Tuning a nanobody against a DUF433 domain-containing protein

The target, a DUF433 domain-containing protein from a Chloroflexota bacterium, or possibly one domain of it: MPSGNQRPEFLTEHPHIIRLQGVHGGRPIVRGTGVSVQTIVALFKQNVSPEQIVEDYDGDLTFAQVYDALSYYYDHPGEIDQYLEENRAALEQGWQPPVSS

The starting nanobody: QVQLVESGGGSVQAGGSLRLSCAASGTTTSINLMGWFRQAPGKEREGVAALETVEGGTYYADSVKGRFTVSLDNAKNTVYLQMNSLKPEDTALYYCAAERGFLGGWDRPEEYNYWGQGTQVTVSA

Predicted structure:
Amino acid sequence: MPSGNQRPEFLTEHPHIIRLQGVHGGRPIVRGTGVSVQTIVALFKQNVSPEQIVEDYDGDLTFAQVYDALSYYYDHPGEIDQYLEENRAALEQGWQPPVSS
Amino acid sequence: QVQLVESGGGSVQAGGSLRLSCAASGTTTSINLMGWFRQAPGKEREGVAALETVEGGTYYADSVKGRFTVSLDNAKNTVYLQMNSLKPEDTALYYCAAERGFLGGWDRPEEYNYWGQGTQVTVSA
């Protein structure tokens, strides 16, 4: 029997970066993982180095994958920056201060 | 290495409210999804709610939509579950869980890398 993971992959010009139907809204992800390009870019913009990203993901990401995601970002900064703004707005909507009752 | 510690459980009468917290520590920069699961005696564990810590997406079981709200603190290391209009069927041990990636299975416990020890919620009629 074929495996249950039969989502169509859409390649990009970046060998480690794909779009996967139904995952992250079709936004670019690191192939073979559940990690989006915008996640890696967000960490990088918060001064988490590529070396620290690889270490924190404990074997789930390689240096080639992380650097390819950053390369994708610099080829497509408007796209990724728009996603990051949508993320920030969504998180701010969900935040509530503690209730003191 | 990530550790998750839940708090905020307790006993409440039906119609009441509780707020659960889950504090994550360790290498939390790799966490992309934090979720809440619950397990009542004699039942299977089920997903309750989850939040994407970077992308901000939220997910809810149908049985809790409109009553429960998942949220994240500004430091992105504590997730909350606000539980309003509580019912006796919400009685369960509630677990916090976290995942390093996300492939769309927010309610699949086998996809989560880290788990808390659970906090008890009891709702009396």

The site spans helices and loops. The binder's CDR1 meets target T39, L43, D56 and Y57, its CDR2 meets H24, S36, Q38, T39 and N87, and its CDR3 reaches H24, G34, Y57 and D60. The framework touches target W95 to P97. Numbering runs sequentially along each chain and follows no antibody scheme.

All structures and binding changes here are computed predictions, not experimental observations. Each mutant is built from and compared with the baseline, the best design so far, and every mutation is in the binder.

Would the E55->H mutant outcompete the starting design for the target?

Prediction: No, plausibly it would lose by a wide margin. In CDR2, E55 hydrogen bonds to target H24, S36 and Q38 and rests against N87. With histidine, the binder has no reliable placement. A shorter, mostly neutral ring probably cannot replace a carboxylate that accepts several hydrogen bonds at once.

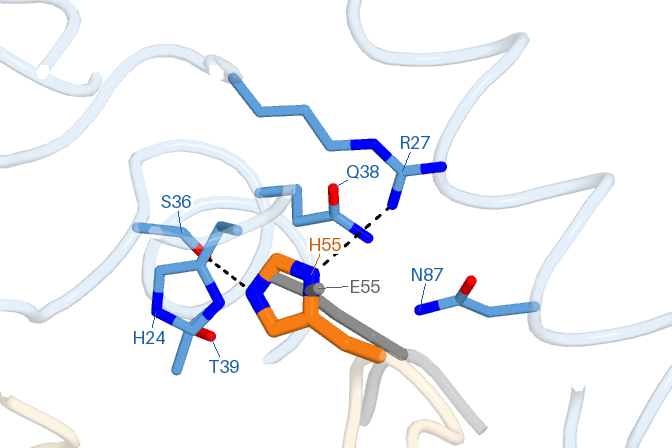
E55->H near target H24, S36, Q38 and N87, with the old side chain gray, the new one orange and target residues blue. In every panel, a dashed line is a polar contact in that particular model; the discussion ignores those that don't recur across predictions.

Would the binder bind better or worse after E52->I?

Prediction: Much worse, apparently. E52 in CDR2 only grazes target L91, yet the mutant yields no convincing complex. The contacts do not explain this, though a branched hydrophobic residue might disturb the loop's shape.

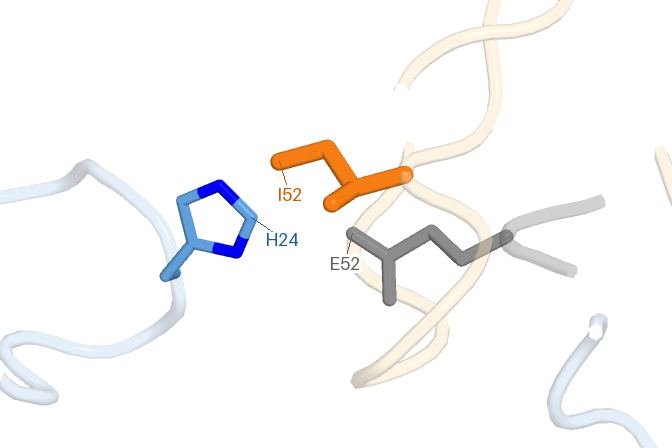
E52->I with target H24.

Would the S30->R mutant bind less well than the baseline?

Prediction: Yes, less well. S30 in CDR1 hydrogen bonds to the backbone of target D56 and nestles against D56 and Y57. With arginine, the binding geometry becomes uncertain. Despite the nearby acid, a long cation may fit poorly where a small hydroxyl approaches the backbone.

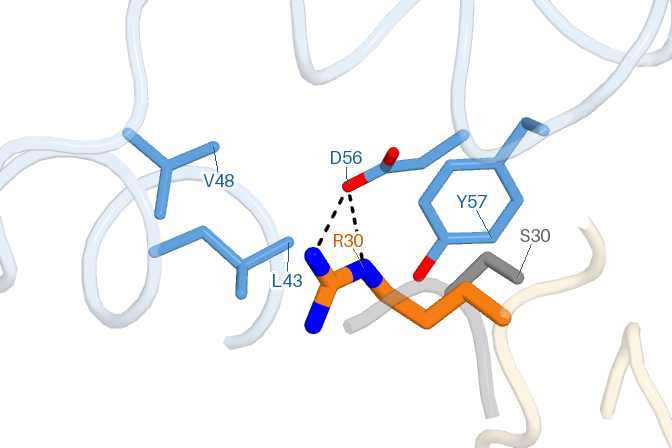
S30->R among target L43, V48, D56 and Y57.

Should we expect R100->F to leave binding intact, or change it?

Prediction: Change it, greatly for the worse. R100 in CDR3 lies against target Y57 and forms a salt bridge with D60. Phenylalanine could in principle stack on a tyrosine, but it has no charge to offer the acid, which may be why no dependable arrangement emerges.

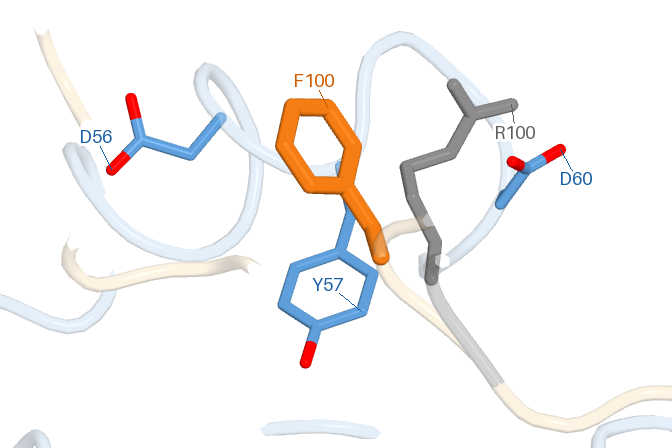
R100->F beside target D56, Y57 and D60.

Had the binder carried T58->R, would it hold the target more firmly?

Prediction: Yes, more firmly. T58 in CDR2 has no lasting contact, whereas arginine hydrogen bonds to the backbone of target A90 and L91 and leans on G94. Its length and its hydrogen-bond donors seem well suited to carbonyls exposed at the end of a helix. T58->R joins the baseline.

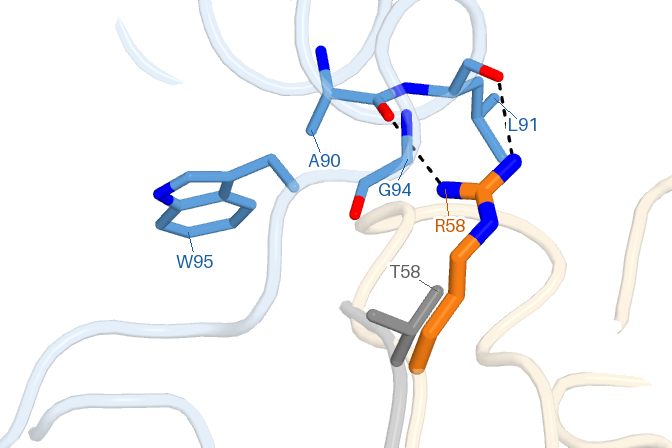
T58->R with target A90, L91, G94 and W95.

Would a mutant with S30->G and Y59->R outcompete the baseline?

Prediction: No, plausibly it would lose badly. Glycine removes the CDR1 serine side chain beside target D56 and Y57, while arginine replaces a CDR2 ring that rests on target P97. The resulting complex is too uncertain to interpret, and neither mutation can be blamed alone.

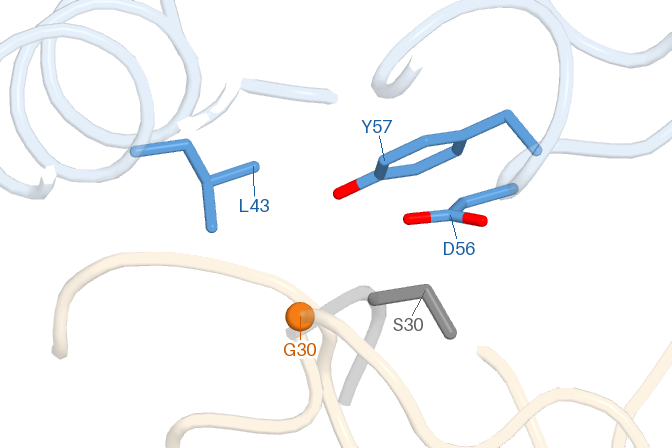
S30->G near target L43, D56 and Y57.

Would binding be better or worse after N32->D?

Prediction: Neither, it should be similar. N32 in CDR1 hydrogen bonds to target T39 and Y57, while aspartate only brushes H24, G34, S36 and T39. Binder S30 also lets go of target D56, and binder R58 loses its bond to target L91. The contacts leave it unclear why these losses cost so little. The baseline keeps N32.

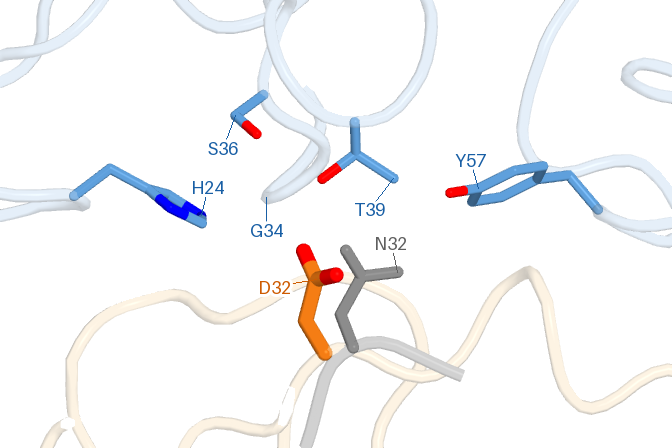
N32->D among target H24, G34, S36, T39 and Y57.

Would the N32->A mutant bind less well than the baseline?

Prediction: Yes, less well. Alanine gives up the hydrogen bonds to target T39 and Y57 and finds no stable contact in return. Since aspartate is tolerated, this position seems to prefer a polar group of about asparagine's size.

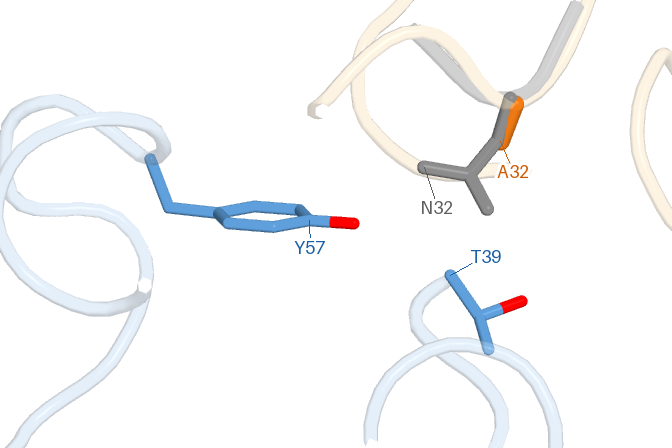
N32->A with target T39 and Y57.

Should we expect R100->Y to preserve binding, or alter it?

Prediction: Alter it, much for the worse. Tyrosine sits against target Y57 and D60, but the salt bridge is gone. As with phenylalanine, filling the space appears to be a poor substitute for pairing the charge.

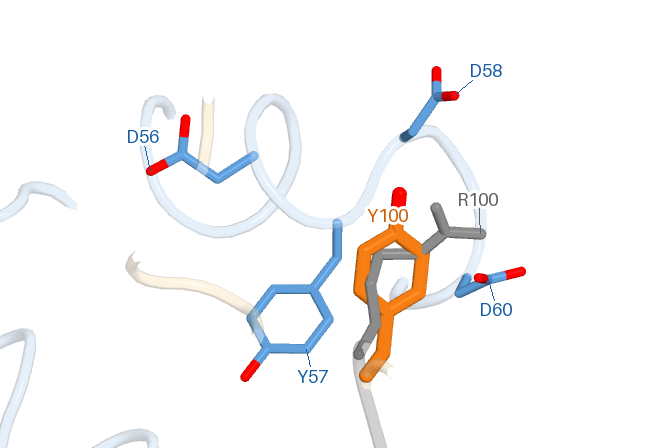
R100->Y beside target D56, Y57, D58 and D60.

With both E55->L and R100->H, would the binder hold on more firmly?

Prediction: No, far less firmly. Leucine touches target Q38 and bonds to N87 through its own backbone, but the hydrogen bonds to H24 and Q38 disappear. Histidine contacts target Y57 and D60, with a hydrogen bond in place of the salt bridge.

The whole binder also shifts. Its T29, N32 and R58 lose contacts with target L43, T39 and A90 respectively, its F102 settles against target H24, and its R108 approaches the like charge of target R7. Losing either charged side chain could hurt, and their shares cannot be separated.

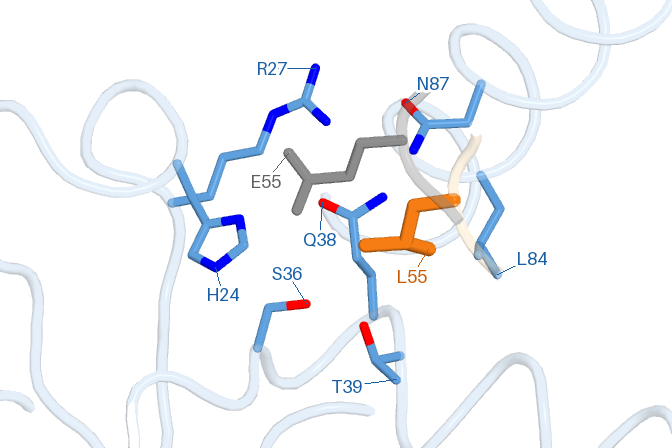
E55->L near target H24, S36, Q38 and N87.

Would the L103->Q mutant beat the baseline to the target?

Prediction: No, plausibly it would lose. L103 in CDR3 covers target T33 and G34. Glutamine scarcely reaches G34, and binder T27 loses contact with target D56. A nonpolar side chain probably suits this loop better than an amide that prefers water.

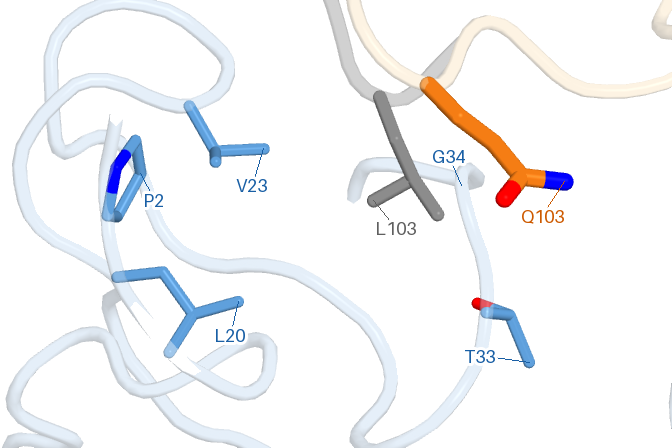
L103->Q with target V23, T33 and G34.

Would the binder fare better or worse after N32->H?

Prediction: Worse, apparently. Histidine keeps a hydrogen bond to target Y57 and presses against V35, T39 and Y57, but loses the bond to T39. Binder T27 and S30 also stop packing against target D56. The larger ring may gain its contacts at the expense of the rest of CDR1.

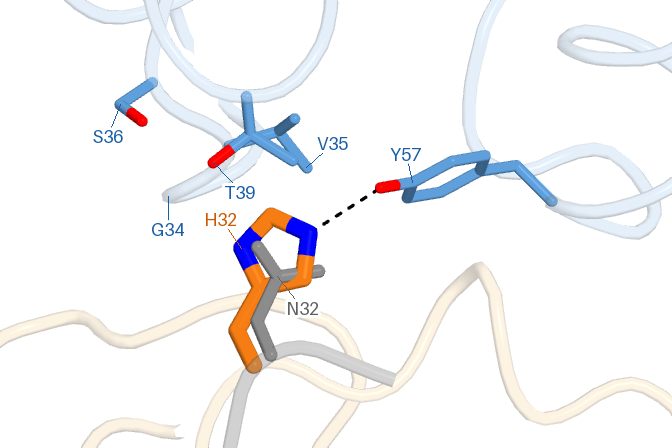
N32->H among target V35, T39 and Y57.

Would a mutant with N32->D and V54->Q bind less well than the baseline?

Prediction: No, it would bind better. Aspartate keeps the hydrogen bond to target Y57, though not the one to T39. In CDR2, glutamine rests on target T39 as valine does, and the neighbouring E55 gains a hydrogen bond to target S36.

Because N32->D alone makes little difference, the gain points to Q54, either by itself or together with D32. It may help position E55, but it is never tested with N32. Both mutations enter the baseline.

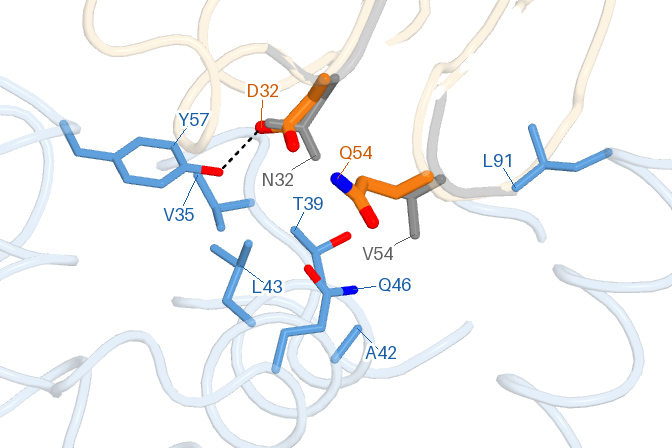
V54->Q and N32->D with target T39, A42, L43 and Y57.

Should we expect T53->V to leave binding intact, or change it?

Prediction: Leave it intact. In CDR2, threonine and the similarly shaped valine both just skim target L91, so the hydroxyl seems to matter little. Binder R58 loses its bond to the L91 backbone without evident cost. The baseline keeps T53.

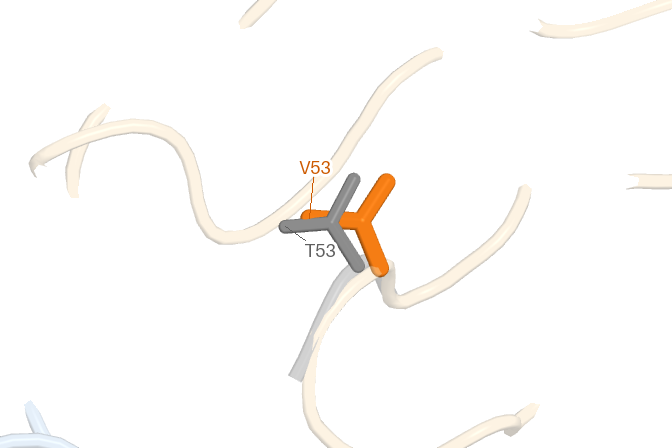
T53->V, with no target residue near enough to draw.

Had the binder carried R58->A, would it grip the target more firmly?

Prediction: No, less firmly. In this baseline, R58 hydrogen bonds to the backbone of target A90, L91 and Q93. Alanine makes no lasting contact, and a new one between binder T69 and target P98 does not make up the difference. As with the original threonine, a short side chain apparently cannot span the gap.

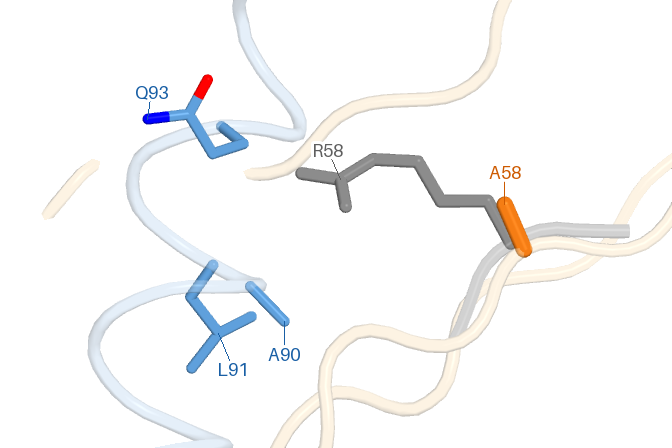
R58->A with target A90, L91 and Q93.

Would a mutant with I31->L and T53->V outcompete the baseline?

Prediction: No, plausibly it would lose. Neither isoleucine nor leucine at CDR1 position 31 steadily touches the target, and position 53 still only grazes target L91. Yet binder T29 and S30 lose their hydrogen bonds to target D56, and S30 its packing there, even as binder D32 gains a bond to target H24. Since T53->V alone is tolerated, I31->L probably reshapes CDR1, although the pairing could matter.

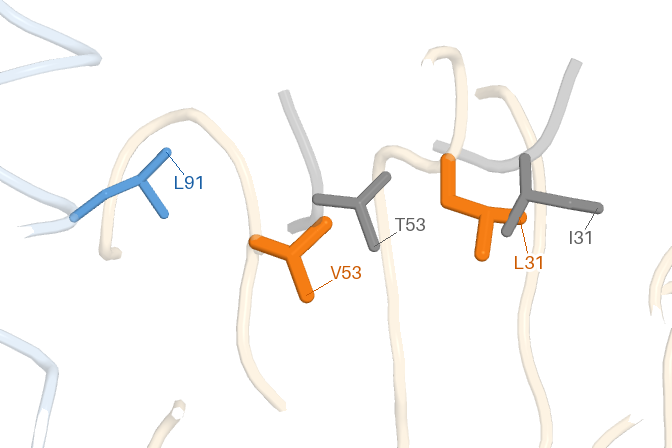
T53->V and I31->L with target L91.

The best design overall carries N32->D, V54->Q and T58->R. It is predicted to bind far better than the start, with moderate confidence in the modelled interface.

Its sequence: QVQLVESGGGSVQAGGSLRLSCAASGTTTSIDLMGWFRQAPGKEREGVAALETQEGGRYYADSVKGRFTVSLDNAKNTVYLQMNSLKPEDTALYYCAAERGFLGGWDRPEEYNYWGQGTQVTVSA

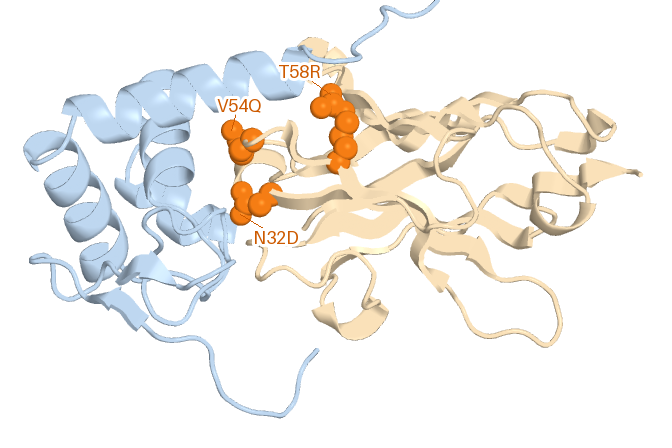
The final complex, with the target pale blue, the binder pale orange and side chains that differ from the start as orange spheres.

So what does this target want from a binder? The predictions favor three charged side chains: glutamate at 55 to hydrogen bond with target H24, S36 and Q38, arginine at 100 to lie on target Y57 and pair with D60, and arginine at 58 to reach the backbone of target A90, L91 and Q93.

Around these, they favor small hydroxyl residues at 29 and 30 beside target D56, and a compact polar residue at 32 facing target Y57, best as aspartate combined with glutamine at 54 against target T39. Leucine at 103 covers target T33 and G34, while the backbone of binder F102 bonds to target H24 and G34.

They disfavor aromatic rings at 100, histidine at 55, arginine at 30, alanine or histidine at 32, a short residue at 58 and glutamine at 103. They also favor keeping binder E52 and probably I31, which hardly touch the target but may hold the binding loops in shape.